Problems in Binder Design: A Helical Minibinder against a DUF2017 Domain Protein

The target is a DUF2017 domain-containing protein from Agrococcus, and the binder is a 74-residue helical minibinder. Every structure and every outcome here is computed, not measured.

Target sequence: MKAWRRDGDGAACAMLPEEADMLANLGRQVLGLHRAVIDHRAAADDPVMGRLYPSAYAADEDAAEFRRLASSDIAADRIRTMARMVADLESALPAEGDEADDAELLIAVDAEGADAWLRSLGEVRLVLHVRTGQDRAELTPGVTDEDIAQLRDVVDWLGFAQGTLLEALE

Starting binder: MLSIQELARRLLELIKRRGYGFMALLFAAFAPEEVRKAAEEAAELPEEEYEEFFEEFIETEFQEYLEEIDSYRR

The site has two parts. One is a helical face of the target, including L26, R28, Q29, L33, R35, E90, V127, R131, D147 and L151. The other is a loop running from L139 to T144. Greasy patches therefore lie close to charged and polar residues. Each round changes the running best, which at first is the starting binder.

1. Problem. L12, on the binder's helix 1, packs on the target's G142 and V143. Does L12E help or hurt? Solution. It hurts, by prediction, and the running best stays as it is. E12 sits close to the target's D147, a like charge, and the binder's Y65 no longer packs on Q29. The likely reason is that a charged side chain replaces a greasy one beside V143.

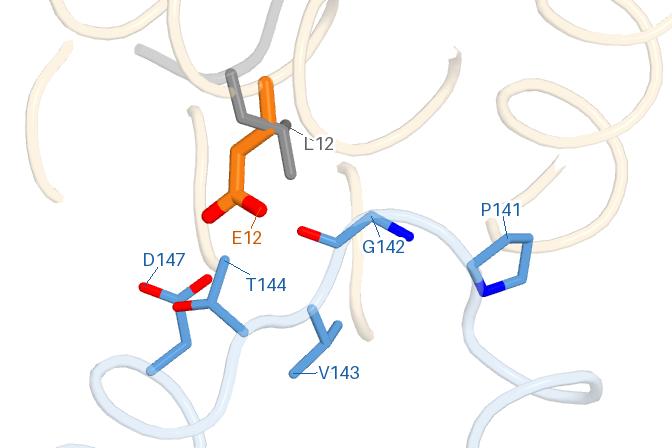
L12E, with the old side chain in gray, the new one in orange and the target's P141, G142, V143, T144 and D147 in blue. These views use one predicted model apiece and draw its polar contacts as dashes; only those that persist from model to model count as bonds in the text.

2. Problem. F30, on helix 2, packs on the target's L26, Q29, L33 and V127. Hypothetically, would F30R make this binder worse at binding the target or better? Solution. Worse, according to the model, so F30 stays. R30 makes only faint contact with the target's Q29 and R131, and L12, L25 and R36 each lose a contact too. Arginine probably cannot replace the aromatic ring's grip on a greasy pocket.

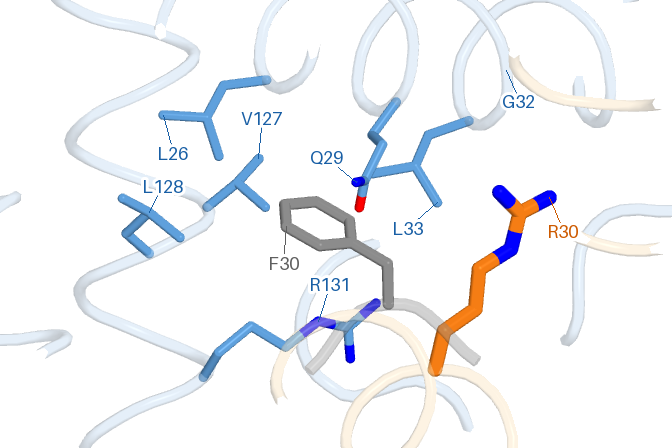
F30R beside the target's L26, Q29, G32, L33, V127, L128 and R131.

3. Problem. A29, on helix 2, makes a hydrogen bond from its backbone to the target's R131. Does A29D make this binder a better binder? Solution. No, a far worse one is predicted, and the mutation is dropped. That hydrogen bond is gone, D29 only grazes the target's R131 and T140, and F30, Y65 and I69 each lose a contact. Aspartate's charge is opposite to that of R131, yet this does not rescue it; the larger side chain may simply not fit where alanine did.

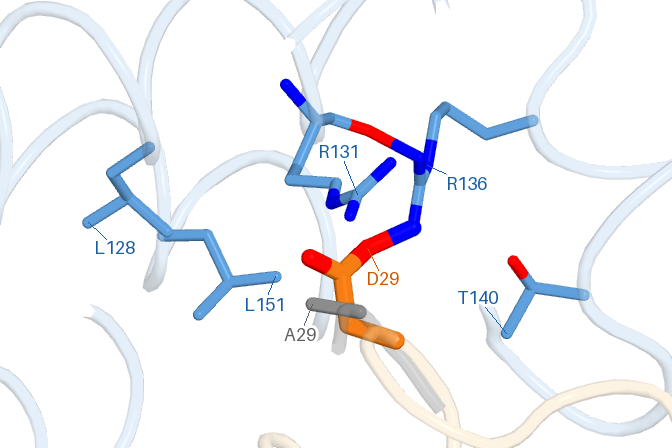
A29D beside the target's L128, R131, R136, T140 and L151.

4. Problem. I69, on helix 4, packs on the target's R28 and Q29. Is binding impaired by I69W? Solution. Yes, impaired, the prediction says, and I69 is kept. W69 still packs on both residues, adds G32, and gains a backbone hydrogen bond to R28. Meanwhile the binder's Y72 loses its own packing on G32. Perhaps the bulky ring crowds its neighbor, but the contacts alone do not settle it.

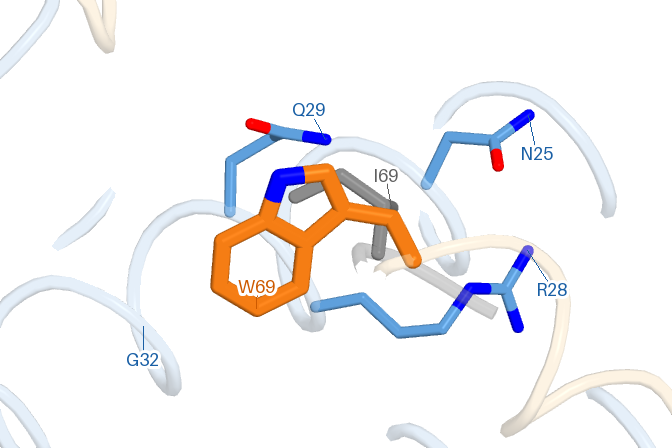
I69W beside the target's N25, R28, Q29 and G32.

5. Problem. R36, on helix 3, packs on the target's P141 and its side chain hydrogen-bonds to the backbone of E138. Y65, on helix 4, packs on and hydrogen-bonds to Q29. Rank R36Y + Y65Q against the running best: which binds the target more strongly? Solution. The running best, by a wide predicted margin, and it carries on unchanged. The model does not settle on a trustworthy placement for the variant, so no new contacts can be read. Losing arginine's charge and tyrosine's ring together may be too much, but the pair cannot be separated.

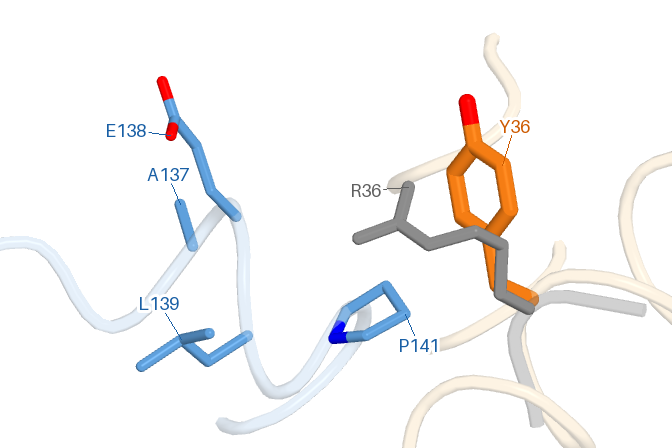
R36Y, laid onto the earlier design's pose, beside the target's A137, E138, L139 and P141.

6. Problem. R73, in the tail after helix 4, forms salt bridges with the target's E90 and E96, but also lies near R28, a like charge. Does R73W help or hurt? Solution. Neither, as far as the prediction can tell, and R73 remains. W73 packs on the target's R28, A83, V86, A87 and E90, while the binder's D70 gains a salt bridge with R28. Against that, the salt bridges at 73 go, and L12, F30 and Y65 each lose a contact. Broad aromatic packing probably offsets the lost charge pairing.

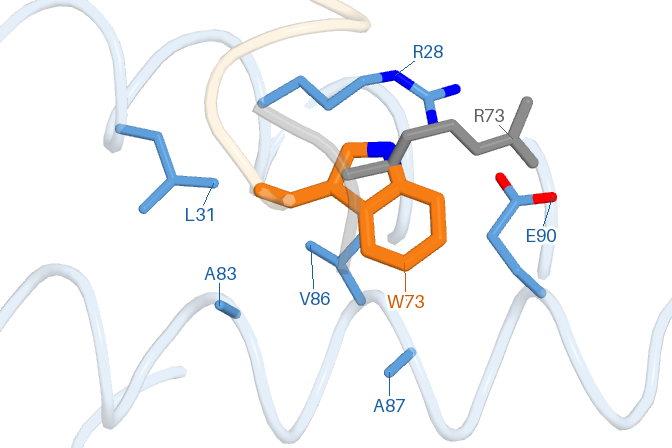
R73W, with the old binder laid onto the new pose, beside the target's R28, L31, A83, V86, A87 and E90.

7. Problem. Q5, on helix 1, makes slight contact with the target's A137 and G142. Y72, on helix 4, packs on R28, L31, G32 and R35. Hypothetically, would Q5Y + Y72D make this binder worse at binding the target or better? Solution. Worse, the model predicts, and neither mutation is kept. Y5 packs on P141 and G142, and its side chain hydrogen-bonds to the backbone of V143. D72 keeps only R35, now with a salt bridge. The lost aromatic packing at 72 may outweigh the gains, though the round does not isolate it.

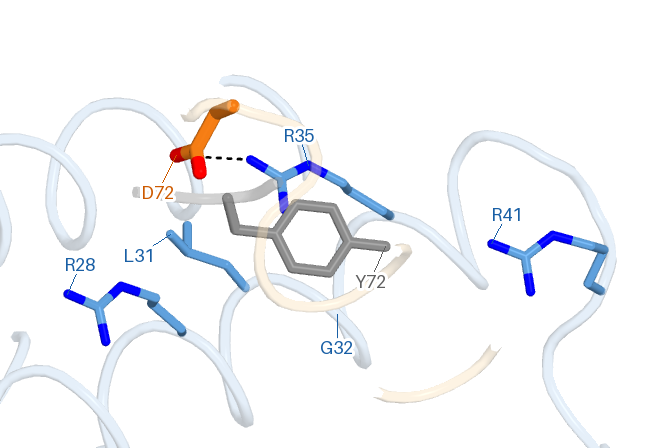
Y72D beside the target's R28, L31, G32, R35 and R41.

8. Problem. F30 still packs on the target's L26, Q29, L33 and V127. Does F30K make this binder a better binder? Solution. No, a far worse one by prediction, and F30 stays again. K30 has only a weak touch on R131, and R9, L25 and R36 each lose a contact. As with arginine, a charged chain is probably a poor substitute for a ring among greasy residues.

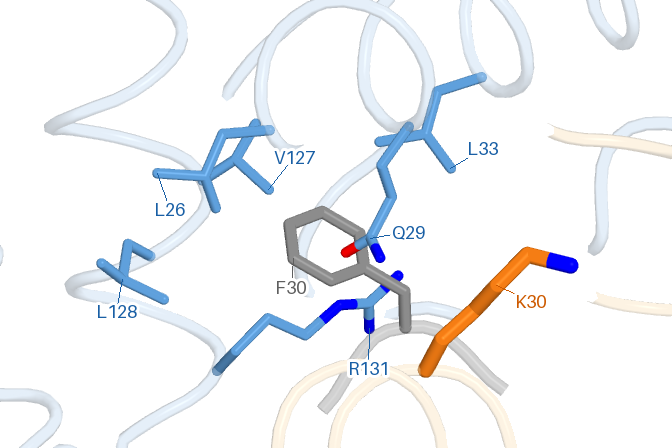
F30K beside the target's L26, Q29, L33, V127, L128 and R131.

9. Problem. L25, on helix 2, packs on the target's D147, Q150 and L151. Is binding impaired by L25F? Solution. Yes, impaired, in the model's estimate, so L25 is retained. F25 keeps D147 and Q150 but loses L151. The larger, flatter ring probably fits this spot less well than leucine.

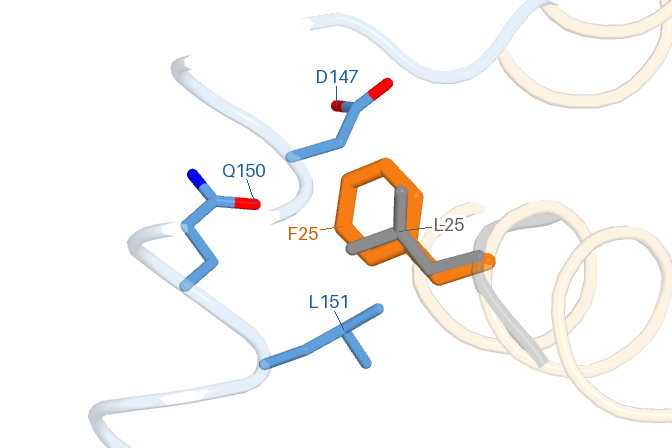
L25F beside the target's D147, Q150 and L151.

10. Problem. Position 30 comes up once more, this time without any charge. Rank F30A against the running best: which binds the target more strongly? Solution. The running best, by a large predicted margin, and F30 holds its place. A30 has no steady contact with the target. F22 gains packing on Q150 and L151, but L12, L25 and Y72 each lose a contact. Since alanine fails too, the missing bulk is probably the main fault, not charge alone.

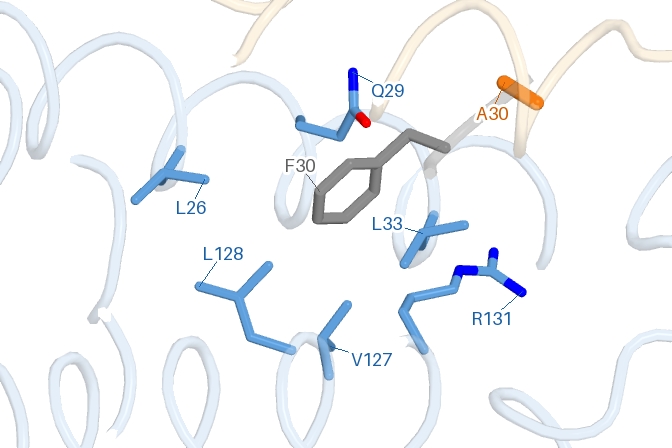
F30A beside the target's L26, Q29, L33, V127, L128 and R131.

11. Problem. S3, in the leading loop, has no steady contact with the target, and Q5 touches A137 and G142 only lightly. Do S3T + Q5E help or hurt? Solution. They help, by prediction, and the pair becomes the running best. T3 still makes no steady contact, while E5's side chain hydrogen-bonds to the backbone of the target's G142. F30 adds packing on V30, and P32 on R131. The new hydrogen bond is a plausible cause, but the two mutations were never tested apart.

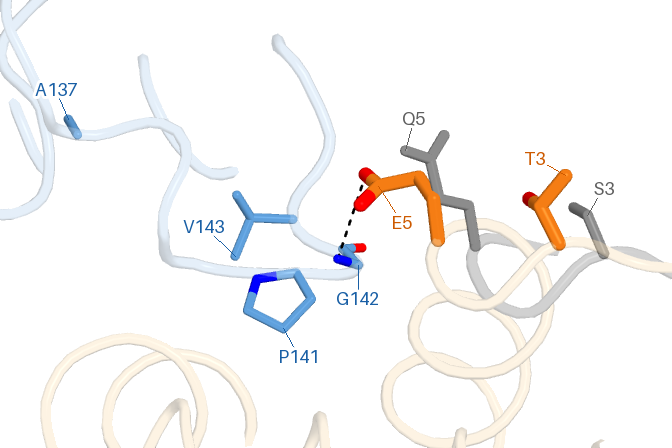
S3T + Q5E beside the target's A137, P141, G142 and V143.

12. Problem. In the new running best, R73 packs on the target's R28 and E90, with the like charge of R28 still close. Hypothetically, would R73S make this binder worse at binding the target or better? Solution. Neither better nor worse, the model suggests, and R73 stays. S73 hydrogen-bonds to both R28 and E90. A small polar group probably makes up for what the arginine gave.

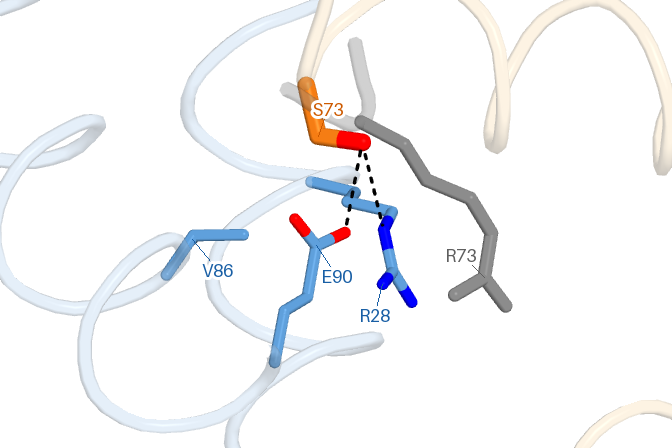
R73S beside the target's R28, V86 and E90.

13. Problem. P32, at the start of helix 3, packs on the target's R131 and T140. Does P32L make this binder a better binder? Solution. No, a far worse one is expected, and the proline is kept. L32 holds T140 but loses R131, and E5's hydrogen bond to G142 disappears as well. Losing the R131 contact may be part of the reason, though the size of the drop is not fully explained.

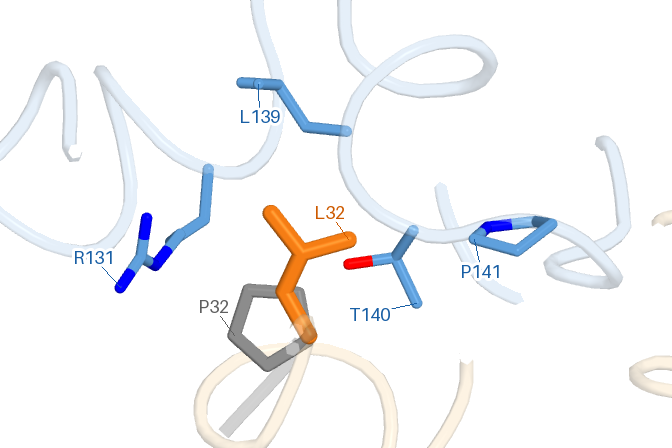
P32L beside the target's R131, L139, T140 and P141.

14. Problem. L12 packs on the target's G142 and V143, and E68, on helix 4, forms a salt bridge with R41. Is binding impaired by L12Y + E68P? Solution. Yes, severely, by prediction, and both are rejected. Y12 packs on T140, G142 and V143 and hydrogen-bonds to D147, but P68 barely meets the target's D21, and the whole pose shifts. Proline tends to break a helix, which may be the cause; the pair leaves L12Y itself unjudged.

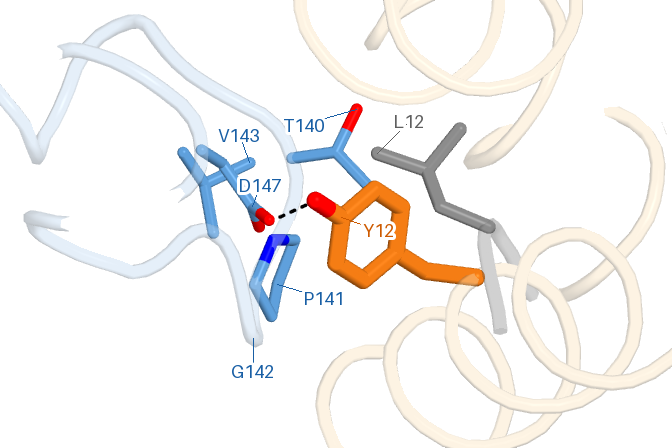
L12Y beside the target's T140, P141, G142, V143 and D147.

15. Problem. E5's side chain hydrogen-bonds to the backbone of the target's G142, and R9, one turn along helix 1, packs on the same residue. Rank E5A + R9A against the running best: which binds the target more strongly? Solution. The running best, the model predicts, so both side chains stay. A5 only brushes G142, though A9 still packs there, and L25 loses L151. The missing hydrogen bond is a likely contributor, but the two mutations are not separated.

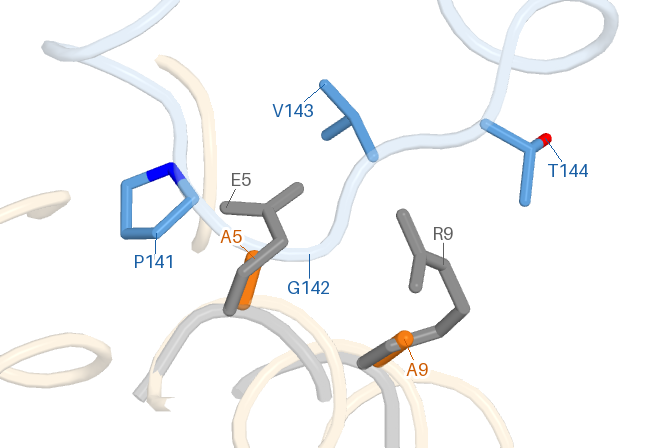
E5A + R9A beside the target's P141, G142, V143 and T144.

16. Problem. The binder's L26, on helix 2, packs on the target's own L26 and on Q29. Does L26N help or hurt? Solution. It helps, by prediction, and N26 joins T3 and E5 in the running best. N26 gives up the target's L26 but keeps Q29, and Y65 now packs on Q29 too. A polar side chain may suit polar Q29 better, although the contacts account for the gain only in part.

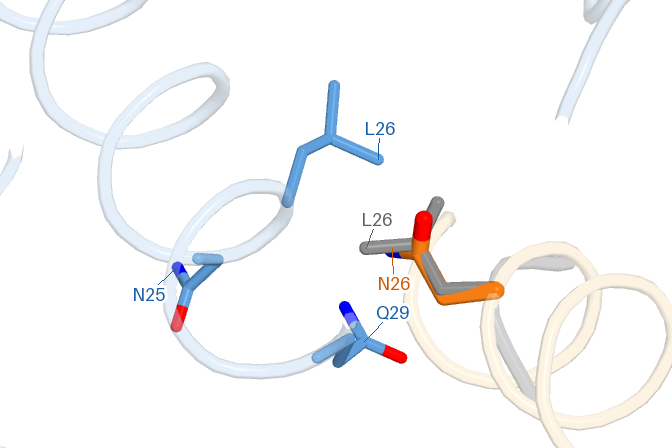
L26N beside the target's N25, L26 and Q29.

17. Problem. P32 now packs on the target's R131. Hypothetically, would P32K make this binder worse at binding the target or better? Solution. Far worse, in the prediction, and the proline stays. K32 gains a side-chain hydrogen bond to the backbone of E138, a backbone hydrogen bond to T140, and packing on both. Yet its R131 contact goes, as do A29's backbone hydrogen bond to R131 and N26's packing on Q29. As with leucine, losing hold of R131 may matter more than the contacts gained.

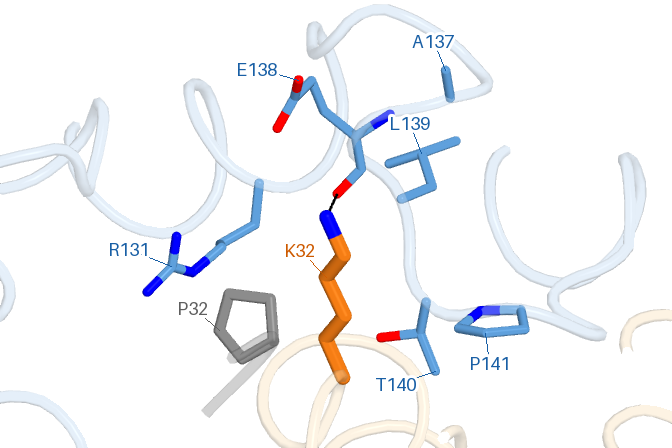
P32K beside the target's R131, A137, E138, L139, T140 and P141.

18. Problem. L12 packs on the target's G142 and V143, with D147 nearby. Does L12K make this binder a better binder? Solution. No, a far worse one is predicted, and L12 stays. The model gives no reliable placement, so new contacts cannot be described. Lysine's charge is opposite to that of D147, whereas glutamate's was alike, and both lose; the shared fault is probably the loss of a greasy side chain.

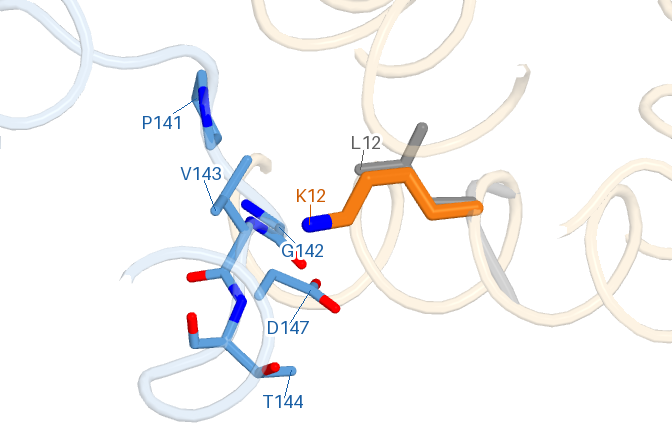
L12K, laid onto the earlier design's pose, beside the target's P141, G142, V143, T144 and D147.

The overall best is therefore the starting binder with S3T, Q5E and L26N, predicted to bind far more strongly than the start.

Final binder: MLTIEELARRLLELIKRRGYGFMALNFAAFAPEEVRKAAEEAAELPEEEYEEFFEEFIETEFQEYLEEIDSYRR

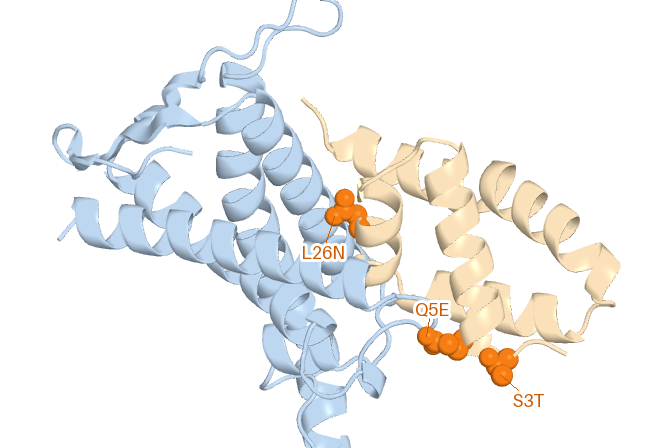
The whole final complex, with the target in pale blue, the binder in pale orange and the side chains that differ from the start as orange spheres.

What does this target want from a binder? The predictions favor a large aromatic at position 30, set among the target's L26, L33 and V127; arginine, lysine and alanine all lose there. They favor leucine at 12 against G142 and V143, where either charge fails, and leucine over phenylalanine at 25. Position 29 should stay small, since aspartate fails, and position 32 should stay proline, since leucine and lysine both fall far behind.

Near Q29, asparagine at 26 is preferred to leucine, and isoleucine at 69 to tryptophan. Glutamate at 5, bonded to the backbone of G142, looks useful, but it was only ever changed along with another residue. The same doubt covers R36, Y65, E68 and Y72, which are best left alone until tested singly. Position 73 is forgiving: arginine, tryptophan and serine look equivalent. Above all, the predictions advise against putting charge into the greasy contacts, and against trusting a longer contact list by itself.